The target was Rab11 from Hexamita inflata, a member of the Rab family of small GTPases that regulate membrane traffic. Its site was a largely helical surface, bordered by a strand and a loop.

Here is the target sequence: MRNKSLQKILLVCAQKSGKTKLVSTYQNLDYTEYIQTIGVDFCVKTLNIKINRKLFTTKLQIWDTAGQERFQVIAQSYFRGASAAIILFNMNDADSFNSCEKYLQQIVKQCNYTPKILLLGNSFSKERQVSTDEAVYFAEQHNLMYTELTELNYENVDDVFTRLATSVLHSQLEAEQAQQNSNKYK

And here is the starting design, a 65-residue minibinder: ERVFEKDDELYFEDDKGKIYRLEKVSKNVFKIEKDGKILSFFTLRRKDGKLVLRYGNKVFVIRRR

Predicted starting complex, target first:
């Protein structure tokens, strides 16, 4: 059985929240190679996700903005058709966390349907300005998924995207089943 | 709270004694469900030569039963 899906995933954050490092790590590129090679629209990742003993080949389009000035030109196409979004903040930078509500409002306003949203805390050092408890509280208040990255490597990043993609796919399959159960005839 | 293996399946027991089957979704990622909804994710890692499952900041050694 061919089980294929495509997910558009937005990646939004304040400056210096580690977005470029996150995406370059997932593409197995260093920072300089990433800036020169990918940096303006989206990159693609293919995952194999098992749900109910069925294997789904899921393509992720990860939309990473190159900078806010350039983002203005493509803003509407950036949000169109998003299946999910990651709001990234830096646990070592309280200002980046304080900006998360603004980005949440932008996603809700600009997307026709509210996507699955993951609040992702990047922690590259032990000197935190944002506690896990306050980040979890914010996520719970807004019905967001929450995950922290304490070590930036391919395996940890892949697991974050796998968790998000699995949640999206699971919801899509549930919606398809509910629609089929309500349809008797045409 | 613990993770254990029984009959070649993995299980999570919460602090109230409720048992969930860990369903593998990918190489390193497992999920548990309640009422057909995803409740949580666990991530398989190797620590000190042993396989463990991570859940947030918690790490569970897989026990045989």
């Amino acid at each position: 059985m061919r089980n294929k899906s495509l997910q558009k995933i937005l990646l939004v954050c304040a400056q210096k929240s580690g977005k470029t490092k996150l995406v370059s790590t997932y593409q197995n590129l260093d920072y300089t190679e990433y800036i020169q090679t990918i940096g303006v629209d989206f990159c693609v990742k293919t995952l194999n996700i098992k749900i109910n003993r069925k294997l789904f080949t899921t393509k992720l389009q990860i939309w990473d903005t190159a900078g806010q000035e350039r983002f203005q030109v493509i803003a509407q196409s950036y949000f169109r058709g998003a299946s999910a979004a990651i709001i990234l903040f830096n646990m070592n930078d309280a200002d980046s966390f304080n900006s998360c509500e603004k980005y949440l409002q932008q996603i809700v306003k600009q997307c026709n349907y509210t996507p699955k949203i993951l609040l992702l805390g990047n922690s590259f050092s032990k000197e935190r300005q944002v506690s896990t408890d306050e980040a979890v509280y914010f996520a719970e208040q807004h019905n967001l998924m929450y995950t922290e990255l304490t070590e930036l490597n391919y395996e940890n990043v892949d697991d974050v995207f796998t968790r998000l993609a699995t949640s999206v796919l699971h919801s899509q399959l549930e919606a398809e089943q509910a629609q089929q159960n309500s349809n008797k005839y045409k | 709270e613990r993770v254990f293996e029984k009959d070649d399946e993995l299980y999570f027991e919460d602090d109230k004694g409720k048992i969930y089957r860990l369903e593998k979704v990918s190489k390193n990622v497992f999920k548990i469900e309640k009422d057909g909804k995803i409740l949580s994710f666990f991530t398989l890692r190797r620590k000190d030569g042993k396989l463990v499952l991570r859940y947030g900041n918690k790490v569970f050694v897989i026990r045989r039963r």

The binder's fourth and fifth strands lay across the target's helical stretch from E155 to H170, while a binder loop met the target strand at K50. Every structure and every effect on binding that follows was computed, and none was measured.

## Trial 1: Positions 15 and 57

With D to E at position 15 and N to Q at position 57, the binder was predicted to bind more avidly. Neither loop residue had made steady contact before. E15 still made none, while the longer Q57 just reached target R128, T132 and E148. That reach may have helped, but the edits were not separated. Both entered the working design, meaning the best so far.

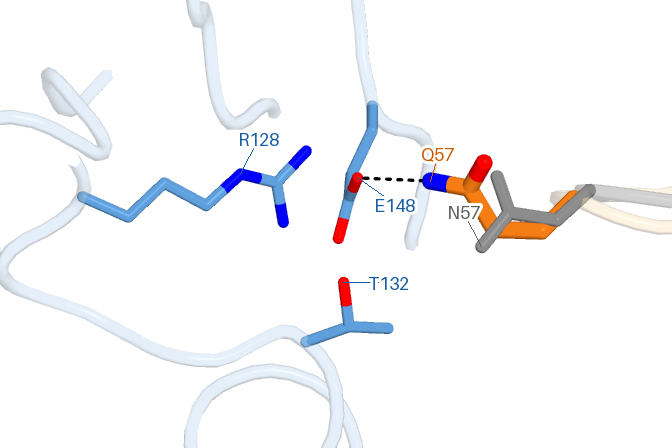
N to Q at position 57, with the old side chain gray, the new one orange, and target R128, T132 and E148 blue. Each close-up shows one of several predicted models, with close polar atoms joined by dashes; the discussion ignores those that don't recur across predictions.

## Trial 2: Positions 36 and 54

With G to D at position 36 and R to K at position 54 in place, the target was engaged about as well as by the working design, according to the prediction. Loop position 36 brushed target H170 and E174 either way. On strand 6, position 54 kept a faint contact with target R163 and lost one with N156. Neither edit was kept.

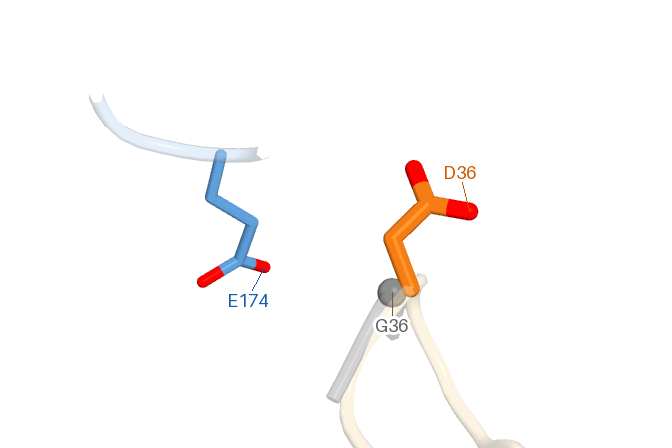
G to D at position 36, beside target E174.

## Trial 3: Position 25

The edit was V to A at position 25, and the modelled hold on the target became far looser. This loop valine had made a backbone-to-backbone hydrogen bond with target K50 and rested against T166. With alanine, no reliable bound arrangement emerged. Perhaps this design had too little other packing around T166 to spare two methyl groups. Valine stayed.

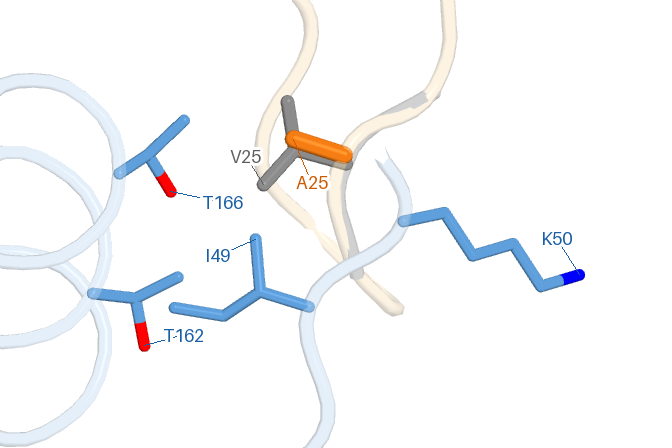
V to A at position 25, with target I49, K50, T162 and T166.

## Trial 4: Positions 24 and 25

For the binder carrying K to E at position 24 and V to T at position 25, predicted association was strongly disfavored relative to the working design. K24 had only grazed target K50, whose backbone V25 bonded. The variant could not be placed with confidence. Threonine's polar hydroxyl might have suited the packing poorly, but the neighboring charge reversal could also have mattered. Both were dropped.

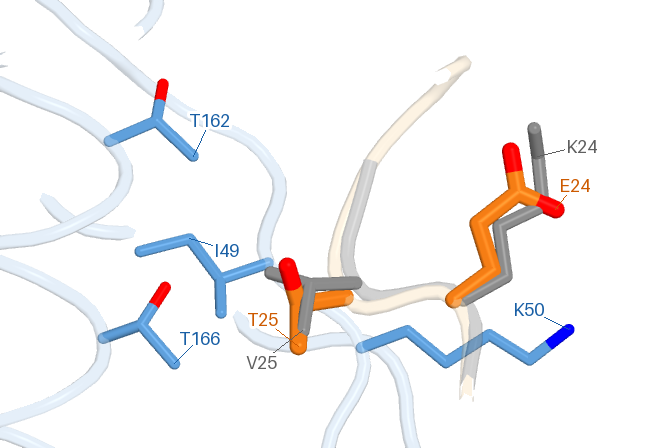
V to T at position 25 and K to E at position 24, laid onto the earlier pose, with target I49, K50, T162 and T166.

## Trial 5: Position 31

After K to F at position 31, the predicted affinity went up. The lysine, on strand 4, had scarcely reached target T166, whereas phenylalanine lay against both T166 and H170. A flat ring plausibly covered the threonine methyl and the histidine ring better than a flexible, charged chain. Binder E23 also gained a hydrogen bond to the backbone of target N52, although binder E33 lost its packing against H170. The edit was kept.

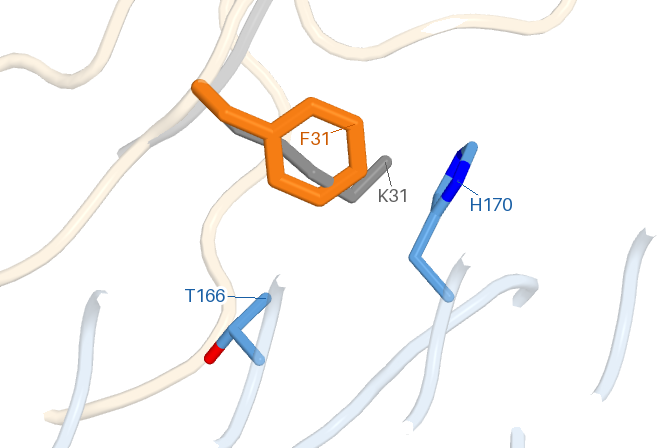
K to F at position 31, with target T166 and H170.

## Trial 6: Positions 25 and 45

With V to R at position 25 and R to K at position 45, the binder was expected to bind far less avidly. No convincing complex was found. Arginine brought bulk and charge where valine had met target T166. On strand 5, lysine replaced an arginine that had formed salt bridges with target E155 and D159 and a hydrogen bond with N156. Either edit could have been responsible, and neither was kept.

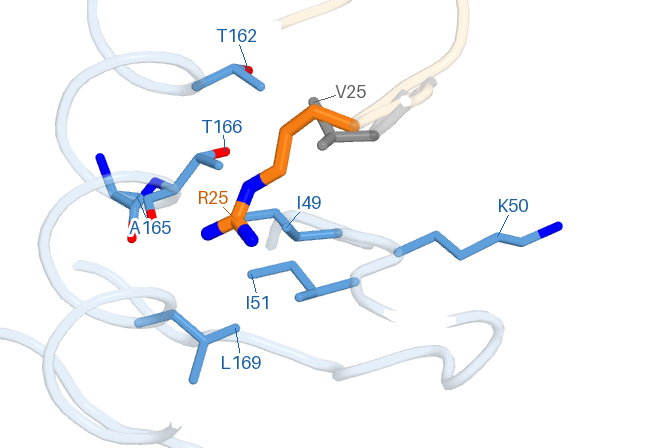
V to R at position 25, laid onto the earlier pose, among target residues including I49, K50, T162 and T166.

## Trial 7: Positions 25 and 55

With V to A at position 25 and Y to R at position 55 in place, the modelled target was engaged better than by the working design. A25 kept the backbone bond to target K50 but left T166. Position 55, on strand 6, had no stable contact before or after. Elsewhere, binder E33, F41 and Q57 gained packing against target H170, S167 and T132, respectively, while binder R45 lost its contacts with E155.

Why did alanine fare differently from trial 3? Perhaps F31 now covered T166, or perhaps R55 helped indirectly; we cannot separate these explanations. Both edits were carried forward.

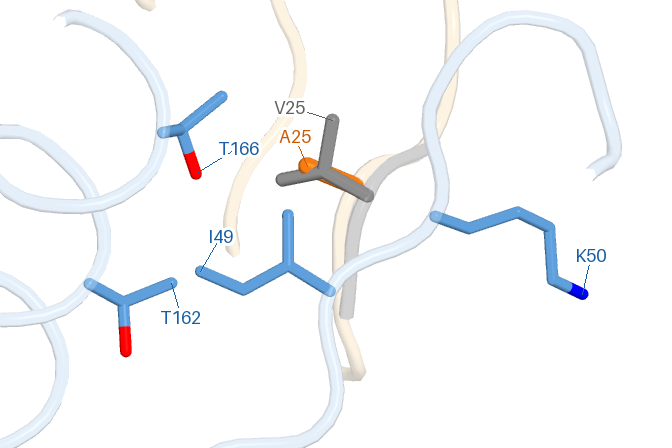
V to A at position 25, near target I49, K50, T162 and T166.

## Trial 8: Position 41

Next came F to Y at position 41, and the computed hold was looser. This strand 5 ring still sat against target M145, R163, T166 and S167, and its new hydroxyl bonded to the S167 backbone. But binder E33 lost packing against H170, as did binder I38 against T166. The added bond apparently did not repay those losses, and phenylalanine stayed.

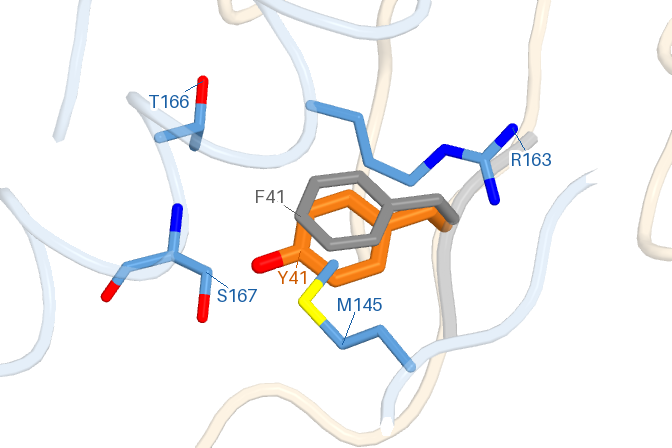
F to Y at position 41, with target M145, R163, T166 and S167.

## Trial 9: Position 31

For the binder carrying F to V at position 31, association was predicted to be strongly disfavored relative to the working design. The ring had spanned target T166 and H170, and without it the binder found no dependable placement. Valine, though hydrophobic, was probably too short to cover that surface. It was discarded.

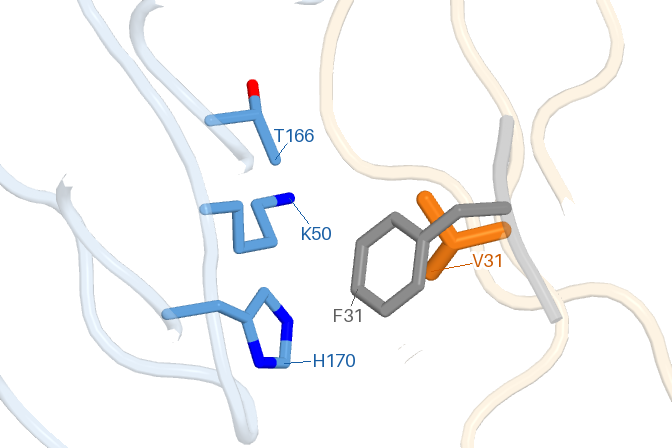
F to V at position 31, with target K50, T166 and H170.

## Trial 10: Positions 23 and 31

After E to Q at position 23 and F to L at position 31, the computed affinity went sharply down. In the loop, Q23 preserved the bond to the backbone of target N52. Leucine, however, only skimmed target T166 and lost H170, while binder I38 and Q57 also lost packing. That pointed toward the missing ring, without excluding the lost charge at position 23. Neither edit was kept.

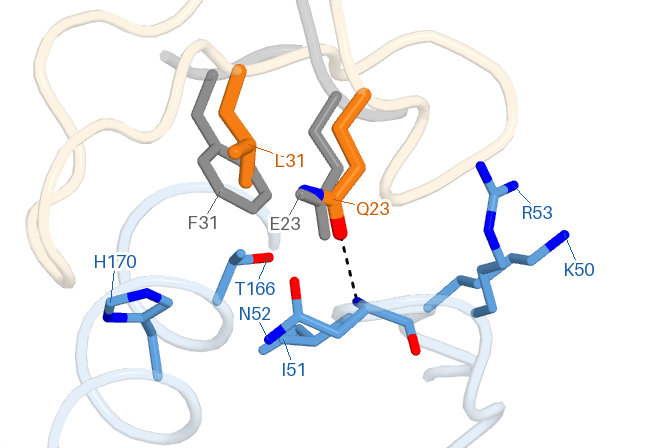
E to Q at position 23 and F to L at position 31, with target residues including N52, T166 and H170.

## Trial 11: Position 45

With R to E at position 45, the binder was predicted to bind much as before. Arginine's hydrogen bond to target N156 and salt bridge with D159 vanished, and glutamate made no lasting contact. Those bonds evidently contributed little, perhaps because water competes well for such polar groups. The working design kept arginine.

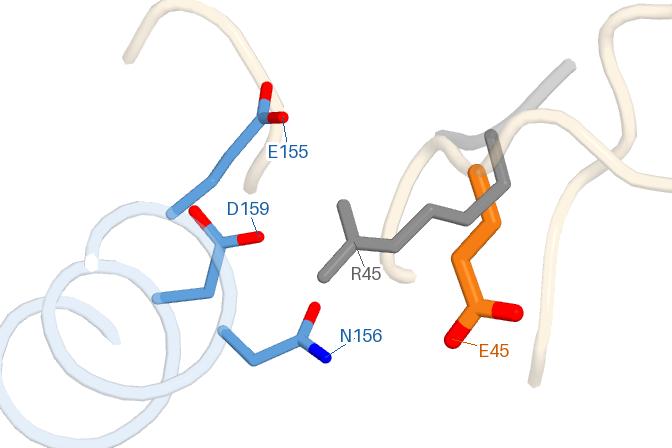
R to E at position 45, with target E155, N156 and D159.

## Trial 12: Position 36

With G to E at position 36 in place, predicted engagement roughly matched the working design's. Like glycine, and aspartate earlier, glutamate merely brushed target H170 and E174, suggesting an undemanding position at the rim. Binder E33 lost its packing against H170 at no apparent cost. Glycine stayed.

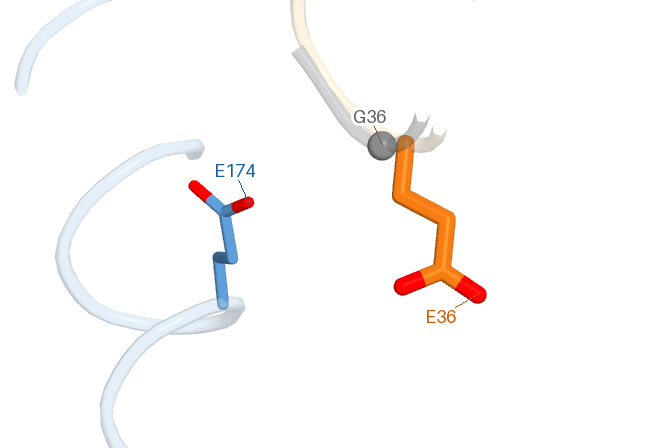
G to E at position 36, beside target E174.

## Trial 13: Positions 37 and 43

The edits were K to S at position 37 and T to V at position 43, and the expected hold became far looser. On strand 5, K37 had only grazed target H170, whereas T43 had rested against D159 and hydrogen-bonded to R163. Valine lacks the hydroxyl that suited those charged neighbors, making it the likelier cause. With paired edits and no trustworthy complex, that remained an inference. Both were dropped.

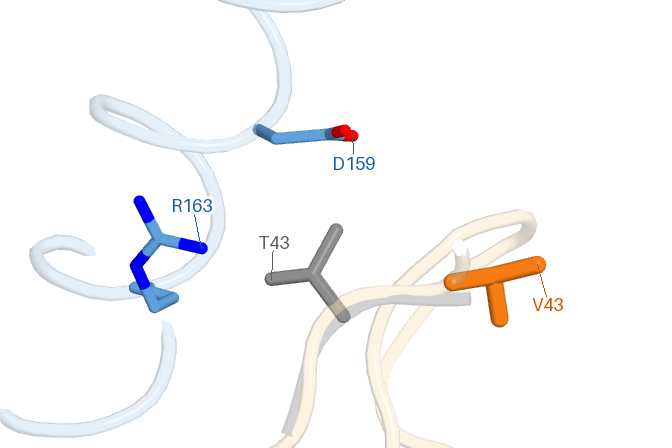
T to V at position 43, laid onto the earlier pose, with target D159 and R163.

## Trial 14: Positions 9 and 24

For the binder carrying E to N at position 9 and K to Y at position 24, modelled association was heavily disfavored relative to the working design. On strand 2, neutral asparagine gave up the salt bridge with target R53. Tyrosine, like lysine, hardly touched target K50. Binder A25 and S26 gained contacts, but binder E23, N28 and V29 lost contacts with target N52, E155 and D159, respectively. The missing charge pair or a shifted loop could have explained the result. Neither edit was kept.

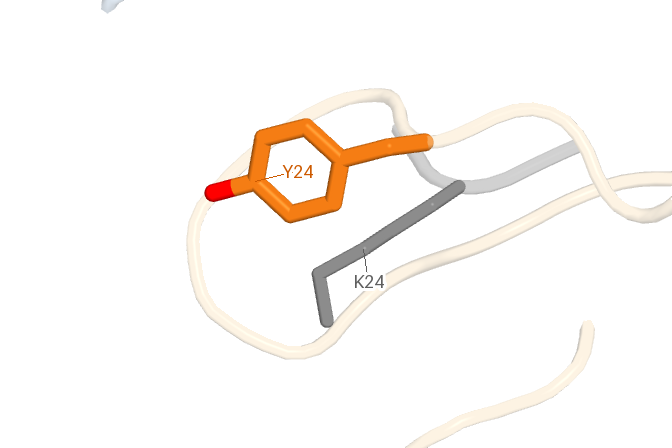
K to Y at position 24, with no target residue close enough to draw.

## Trial 15: Positions 23 and 41

After E to S at position 23 and F to L at position 41, the predicted affinity fell steeply. No credible bound structure emerged. Serine may have been too short to reach the backbone of target N52, and leucine may have failed to fill the ring's place among target M145, R163, T166 and S167. Both were discarded.

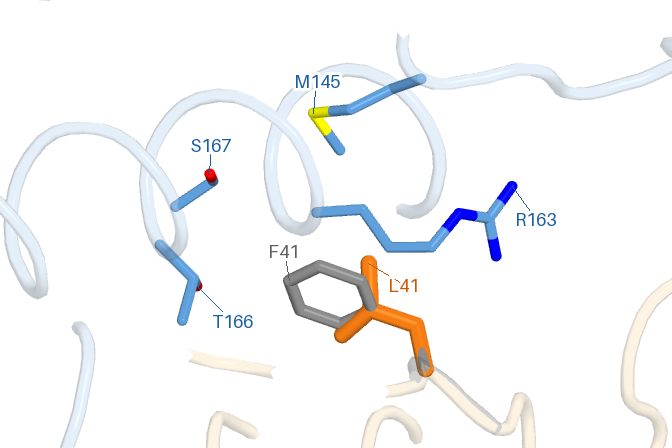
F to L at position 41, laid onto the earlier pose, with target M145, R163, T166 and S167.

## What the predictions favored

The best design came from trial 7 and was predicted to bind far better than the start. It carried the new residues E15, A25, F31, R55 and Q57.

Here is its sequence: ERVFEKDDELYFEDEKGKIYRLEKASKNVFFIEKDGKILSFFTLRRKDGKLVLRRGQKVFVIRRR

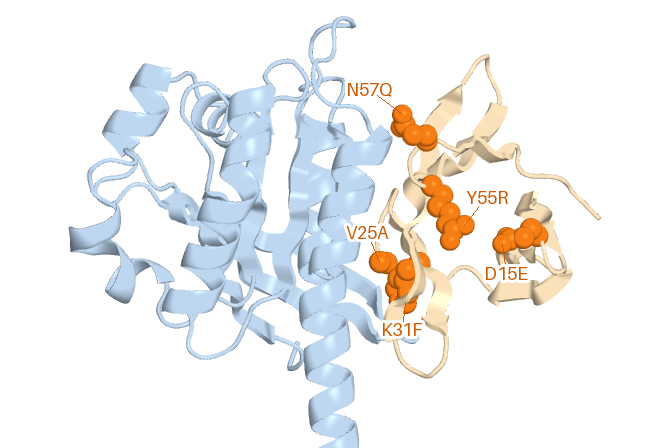
The final complex, with the target pale blue, the binder pale orange, and side chains that differ from the start as orange spheres.

So what did this target want? The predictions favored phenylalanines at binder positions 31 and 41, which together with I38 covered the helical surface around target T166. They favored a compact, nonpolar residue at position 25, bonded through its backbone to target K50, though alanine succeeded only alongside F31 and R55. Around that core, the favored design kept binder T43 bonded to target R163, E9 to R53 and E23 to N52, although none was tested alone. Positions 36 and 45 tolerated acidic side chains without gain.

The predictions argued against smaller aliphatic residues at position 31 and tyrosine at 41. Less certainly, because those edits came paired, they also argued against leucine at 41, polar or charged residues at 25, and removing the hydroxyl at 43 or the negative charge at 9.